# Reviewing a nanobody against the UPF0235 protein MGEO_18590

A phenylalanine stands out on this site as the only helical residue in a patch otherwise made of strands and loops. The target is the UPF0235 protein MGEO_18590 from Rhodobacterales, or possibly one domain of it, and the binder is a 120-residue nanobody. All structures and binding effects here were computed rather than measured, so they may be mistaken.

Target sequence: MSKNSLASFAQSGATLAVRVTPNARANKVEIEDETIKISVTAPPADGKANAAVIKLLSKALGVAKTRLNLVQGHKGRDKVFRLD

Starting nanobody: QVQLQESGGGLVQPGGSLRLSCAASGLTSNNTIMSWYRQAPGKERELVATTGSYGDDTQYADSVKGRFTISRDNAKNTVSLQMNSLKPEDTAVYYCNLERIRGAFVVPYWGQGTQVTVSS

Predicted complex (target, then binder):
């Protein structure tokens, strides 16, 4: 998992759409077909996958976790974040 | 092309209420994030409230929590902001924002803004 691999997306006020795969074999952040794909080993249970996604995404962006706010897809795999 | 039209701004006394509305035309998908921003004179534009495509994921600025409510009606392609218990510091131009989501790529659209003035 590469720190700052998505740093070019880390603009204040940006909206970031991601596709999440829970219960994955490994934690992974990648871009495929202009889509940010995030794999987490955490289960899809309420809160666990979301917390893992925030941790991975914040590291990839090079920003504090508290700057990420989930604005869509609380229970779904297609999630949208706003970066403060 | 997507166009946004705001309405509902005006002059109101402290403690009063206003309801802003924003109608989107030219929209081909509901995969959108809709938000209200505001900009007071001499200040940077700030996010006030945001809502996801289905209206069930909402976020508010700390300064407006408990007083403002964002809602959207996808049948009418509108987003609204109910503003209660208004204070002089809420005085600003309020802008409707729509972000169309295409993969990781986001295409923003802005309204012209509507003035809200809270004054004795």
């Amino acid at each position: 998992m590469s720190k700052n691999s998505l740093a070019s997306f880390a603009q204040s006020g940006a909206t970031l759409a991601v596709r999440v795969t829970p219960n994955a074999r490994a934690n992974k952040v990648e871009i495929e077909d202009e889509t940010i794909k995030i794999s987490v080993t955490a289960p899809p249970a309420d809160g666990k996958a979301n917390a893992a996604v925030i941790k991975l995404l914040s590291k990839a962006l090079g920003v504090a976790k508290t700057r990420l706010n989930l604005v869509q897809g609380h229970k779904g795999r297609d999630k949208v974040f706003r970066l403060d | 092309q997507v166009q946004l039209q705001e309405s509902g701004g005006g002059l109101v006394q402290p403690g009063g209420s206003l309801r802003l509305s924003c109608a989107a035309s030219g929209l081909t998908s509901n995969n959108t994030i809709m938000s209200w921003y505001r900009q007071a004179p001499g200040k940077e534009r700030e996010l006030v409230a945001t809502t996801g495509s289905y209206g069930d994921d909402t976020q508010y600025a700390d300064s407006v929590k408990g007083r403002f409510t964002i809602s959207r009606d996808n049948a009418k392609n509108t987003v609204s902001l109910q503003m209660n218990s208004l204070k002089p510091e809420d005085t600003a131009v309020y802008y409707c924002n729509l972000e169309r989501i295409r993969g990781a790529f986001v295409v923003p659209y802005w309204g012209q803004g509507t003035q809200v003035t809270v004054s004795s």

Numbering runs sequentially along each chain, with no antibody scheme. Each step made one change to the reference, meaning the best design up to that point. The first reference was the starting nanobody, which could not be placed on the target with confidence.

## 1. Val106Trp

Binder Val106, in CDR3, had no established contacts. Replacing it with tryptophan was predicted to be harmful, and the change was dropped. The pose stayed uncertain, so it is only a guess that the large ring lacked room.

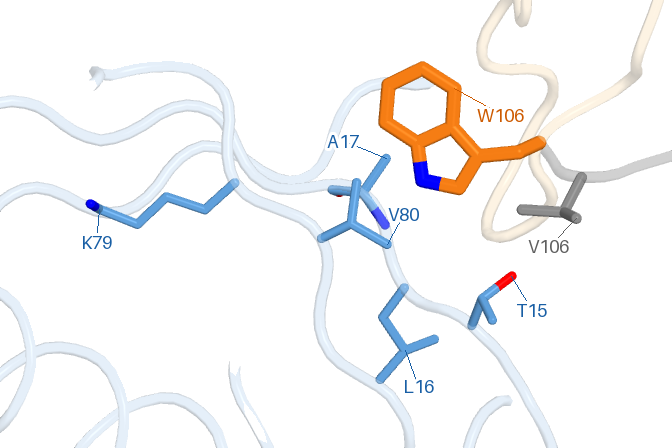
Val106Trp near target Thr15, Leu16, Ala17 and Val80, with the old side chain gray, the new one orange and the target's residues blue. Here and below, any dashes link polar atoms that lie close in one sampled model; some don't hold up in repeat predictions, and the text doesn't count them.

## 2. Gly52His

Histidine replaced the binder's Gly52, a CDR2 residue with no known partner. This was predicted to be damaging, and glycine stayed. No reliable pose emerged to explain the result, although glycine permits backbone turns that other residues adopt less easily.

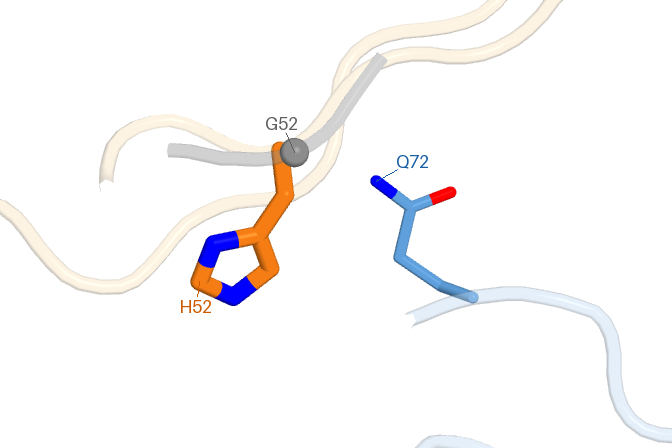
Gly52His beside target Gln72, with the two binders superimposed.

## 3. Glu99Trp

In CDR3, binder Glu99, whose contacts were likewise unknown, became tryptophan. The swap was predicted to be harmful and was set aside. It traded a flexible, charged side chain for a bulky aromatic one, but without a dependable placement neither property could be blamed.

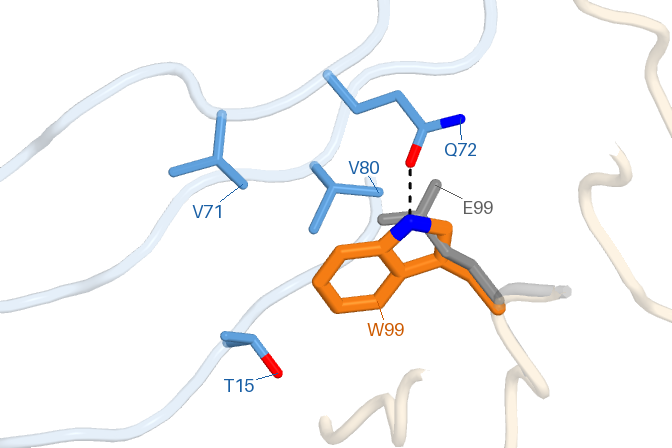
Glu99Trp among target Thr15, Val71, Gln72 and Val80, with the two binders superimposed.

## 4. Ile101Ser

Binder Ile101, another CDR3 residue without assigned contacts, was changed to serine. The smaller, polar residue was predicted to be damaging, so isoleucine remained. The pose was still unresolved, and the loss of nonpolar surface was only a possible cause.

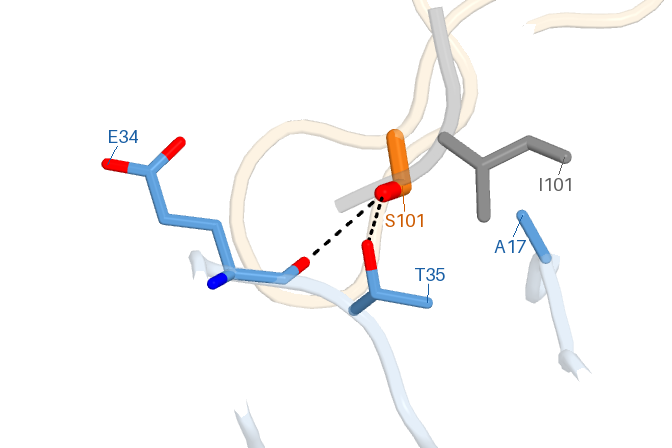
Ile101Ser near target Ala17, Glu34 and Thr35, with the two binders superimposed.

## 5. Ser53Lys

Ser53 in the binder's CDR2 had no settled partner when lysine took its place. The change was predicted to be harmless but offered no advantage, and the reference stood. This variant did yield identifiable contacts: Lys53 lay against target Gln72 and hydrogen-bonded to it through its own backbone.

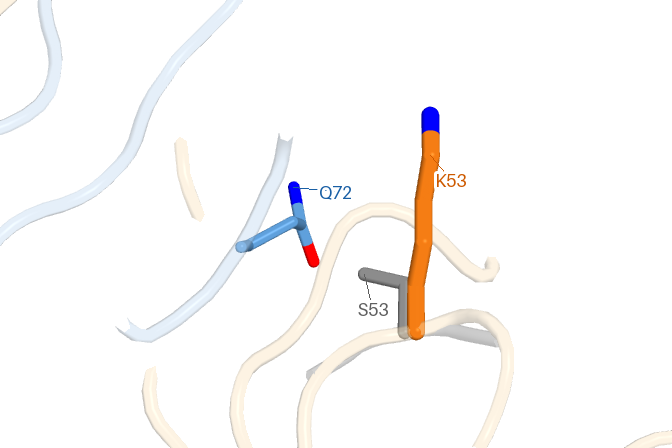
Ser53Lys next to target Gln72.

## 6. Ile101Tyr

The binder's Ile101, still without defined contacts, was next replaced by tyrosine. This was predicted to be harmful and was not kept. Again no trustworthy pose appeared. With both serine and tyrosine faring worse, the position may have preferred a medium-sized aliphatic side chain.

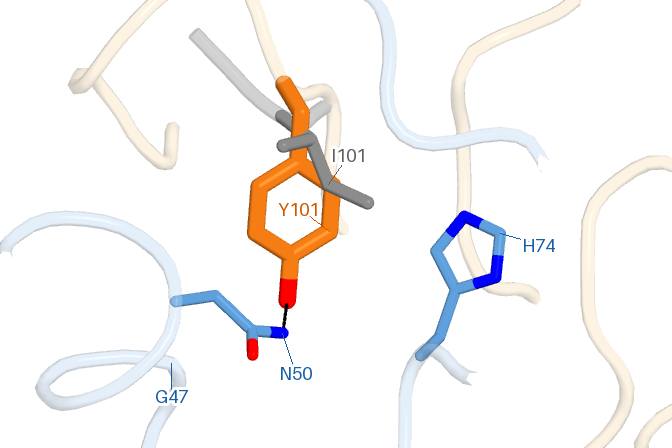
Ile101Tyr near target Gly47, Asn50 and His74, with the two binders superimposed.

## 7. Ser35Gln

Binder Ser35, in CDR1 and with no contact yet known, was lengthened to glutamine. The longer polar side chain was predicted to be damaging, and serine was retained. The placement was too uncertain to show why.

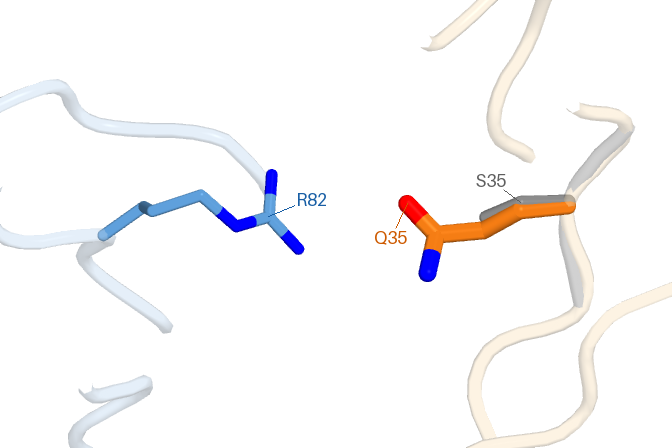
Ser35Gln beside target Arg82, with the two binders superimposed.

## 8. Val106Ala

Val106 of the binder's CDR3, which had no established partner, was trimmed to alanine. This was predicted to be highly advantageous, and the variant became the reference. The nanobody now had a credible pose, with Ala106 resting on Thr15 in a target strand.

Since tryptophan had hurt and alanine helped, space was probably tight here. A lone methyl group may have let CDR3 approach the strand more closely than branched valine could.

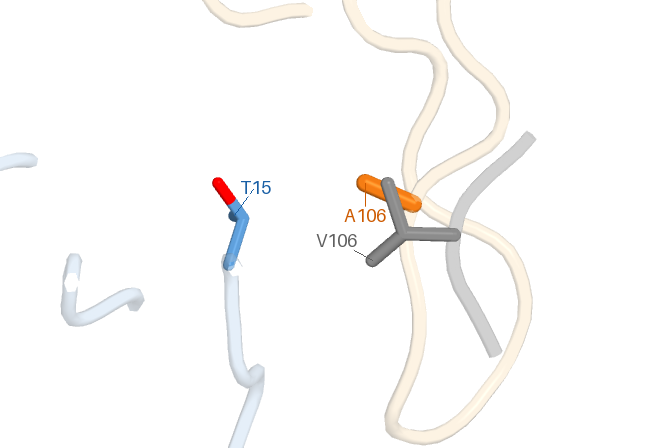
Val106Ala next to target Thr15.

## 9. Ser53Lys

In the new reference, binder Ser53 hydrogen-bonded to target Gln72 through both backbone and side chain. Lysine, tried again in this setting, was predicted to be tolerated without gain and was not adopted.

The backbone bond survived, while packing against Gln72 replaced the hydroxyl's bond. Binder Asn31 also lost its hydrogen bond to Gln72. Either the packing compensated or the two lost bonds had contributed little.

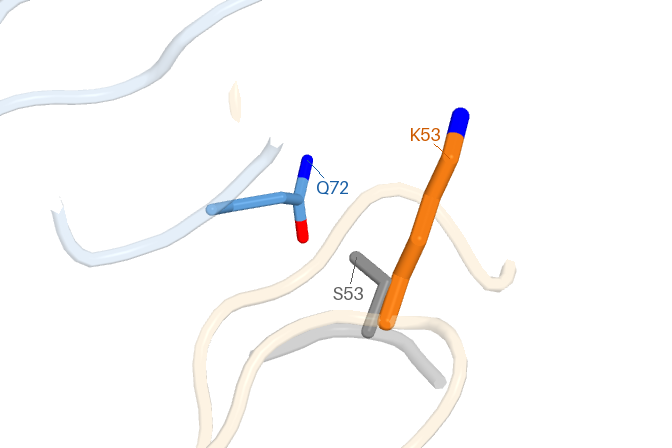
Ser53Lys alongside target Gln72.

## 10. Ser53Thr

The same binder serine, with its two bonds to target Gln72, was changed to threonine. The substitution was predicted to be harmless, with no real benefit, so serine stayed. Thr53 made both bonds, as suited a residue that keeps the hydroxyl, and its extra methyl group apparently added nothing.

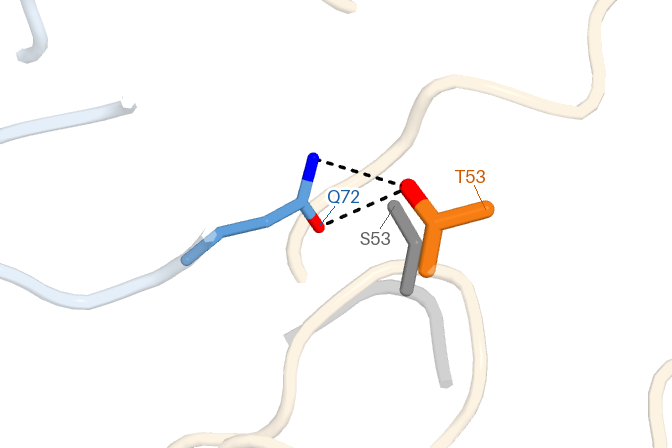
Ser53Thr next to target Gln72.

## 11. Ile33Val

Binder Ile33, in CDR1, packed against target Val71, Gln72 and Val80. Shortening it to valine was predicted to be harmful, and the reference was unchanged. Val33 no longer reached Val71 and only grazed the other two. The missing carbon had probably been needed to cover the nonpolar patch formed by the two target valines.

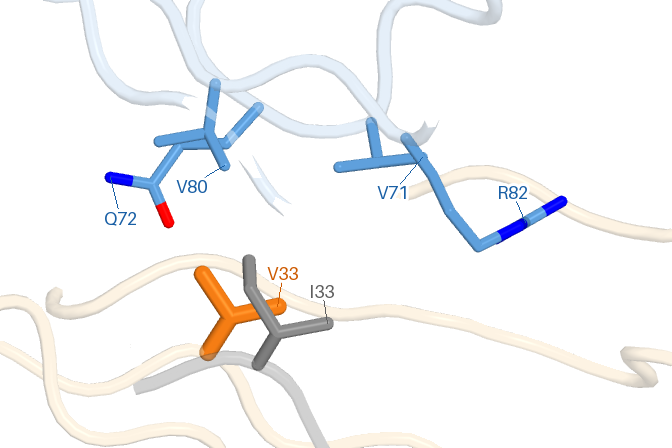
Ile33Val facing target Val71, Gln72, Val80 and Arg82.

## 12. Ala104Asn

Binder Ala104, in CDR3, sat against target Ile36 and formed backbone-to-backbone hydrogen bonds with Ala17 and Glu34. Asparagine here was predicted to be damaging and was discarded.

Asn104 kept the Ile36 contact and the Ala17 bond, and it also reached target Phe9. Its link to the Glu34 backbone, however, now ran through its side chain. Losing the main-chain pairing, or placing a polar amide among nonpolar groups, may have outweighed the added contact.

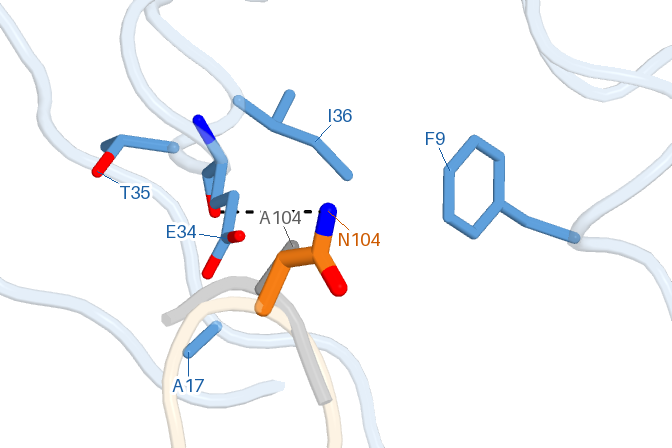
Ala104Asn among target Phe9, Ala17, Glu34 and Ile36.

## 13. Ile33Ala

Binder Ile33, which lay across target Val71, Gln72 and Val80, was cut back to alanine. The change was predicted to be severely damaging and was rejected. The nanobody could no longer be placed reliably. The penalty had grown from valine to alanine, suggesting that nonpolar bulk here anchored the interface.

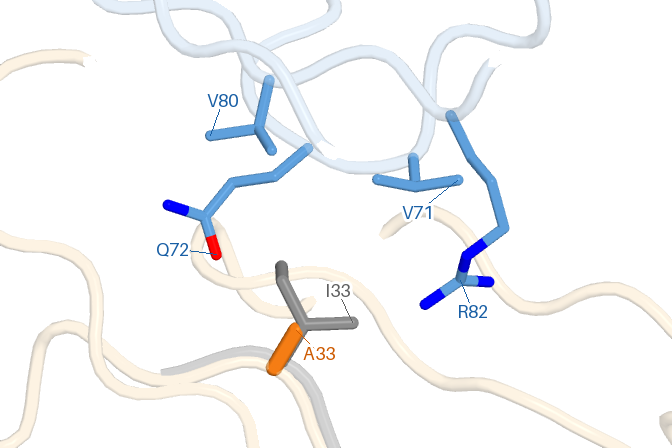
Ile33Ala by target Val71, Gln72, Val80 and Arg82, with the two designs superimposed.

## 14. Phe105Leu

Phe105 in the binder's CDR3 leaned on the target's helical Phe9 and was exchanged for leucine. This was predicted to be helpful, and it was carried forward alongside Val106Ala.

Leu105 still touched Phe9, and the other differences lay elsewhere. Binder Ala104 gained packing with Phe9, Glu99 gained packing with target Thr15, and Gln59 formed a hydrogen bond to target Asn69, while Asn31 lost its bond to Gln72. The smaller side chain may have let the whole binder settle more snugly.

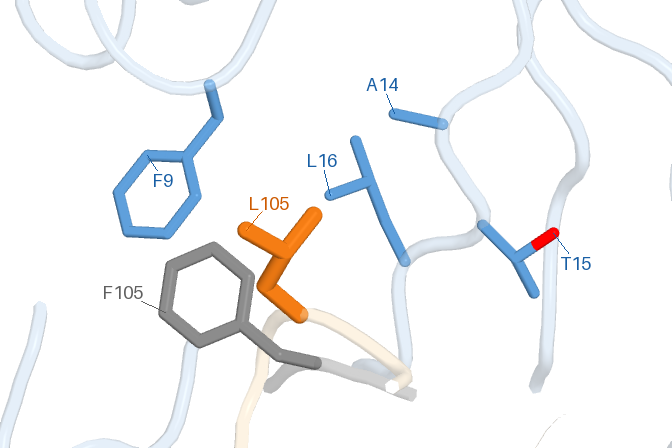
Phe105Leu near target Phe9, Ala14, Thr15 and Leu16.

## 15. Asp57Glu

Binder Asp57, in CDR2, packed against target Gln72 and His74 and hydrogen-bonded to the Gly73 backbone and the His74 side chain. Extending it to glutamate was predicted to be advantageous, giving a new reference.

Glu57 kept both bonds and the Gln72 packing. It gave up packing on His74 but added a bond to that residue's backbone. The extra methylene probably positioned the carboxylate better against this target loop.

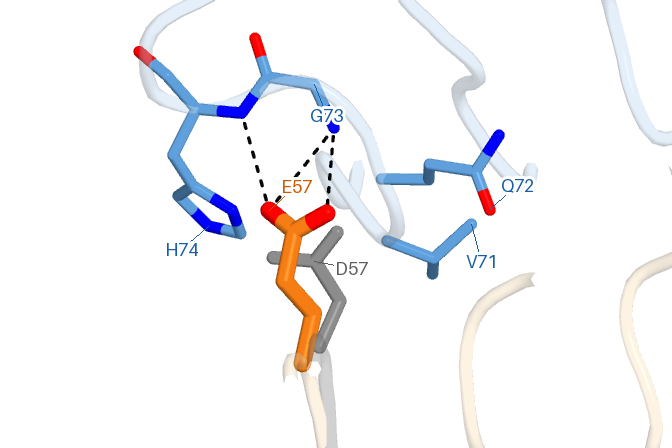
Asp57Glu beside target Val71, Gln72, Gly73 and His74.

## 16. Ser53Lys

With Glu57 and Leu105 in place, binder Ser53 still made its two bonds to target Gln72. Lysine was once more predicted to be tolerated but no better, and serine remained. As before, the backbone bond persisted and packing replaced the side-chain bond, suggesting that the main chain mattered most here.

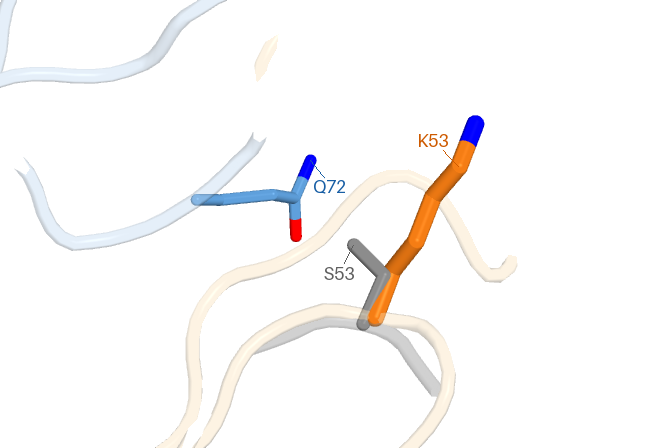
Ser53Lys shown with target Gln72.

## The resulting design

The best design was Asp57Glu + Phe105Leu + Val106Ala. It was predicted to bind far better than the starting nanobody, and its interface was modelled with confidence.

Final nanobody: QVQLQESGGGLVQPGGSLRLSCAASGLTSNNTIMSWYRQAPGKERELVATTGSYGDETQYADSVKGRFTISRDNAKNTVSLQMNSLKPEDTAVYYCNLERIRGALAVPYWGQGTQVTVSS

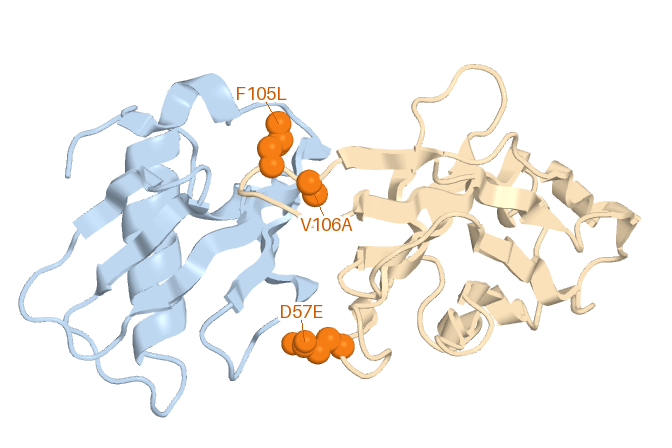
The whole final complex, with the target pale blue, the binder pale orange and the side chains that differ from the start as orange spheres.

## What this target wanted

The predictions favored a CDR3 with compact side chains and close backbone pairing. Binder Ala104 bonded main chain to main chain with target Ala17 and Glu34, and Ala106 did so with Thr15. Between them, leucine suited target Phe9 better than phenylalanine did. Valine or tryptophan at 106 and asparagine at 104 were disfavored.

Over target Val71 and Val80, the models called for full-sized aliphatic residues. Binder Ile33 covered both and suffered from any shortening tried. Ile101 touched Val80, though its unfavorable replacements were tested only before a pose had emerged.

Polar contacts completed the interface. Glutamate at binder position 57 was favored for the target's Gly73–His74 loop, while position 53 held Gln72 through its backbone and accepted serine, threonine or lysine. Binder Ser35 and Thr50 bonded to target Arg82, Glu99 to Thr15, and Gln59 to Asn69 and the Leu70 backbone. Thr50 and Gln59 were never varied. The early, less certain predictions also argued against enlarging binder Ser35, Gly52 or Glu99.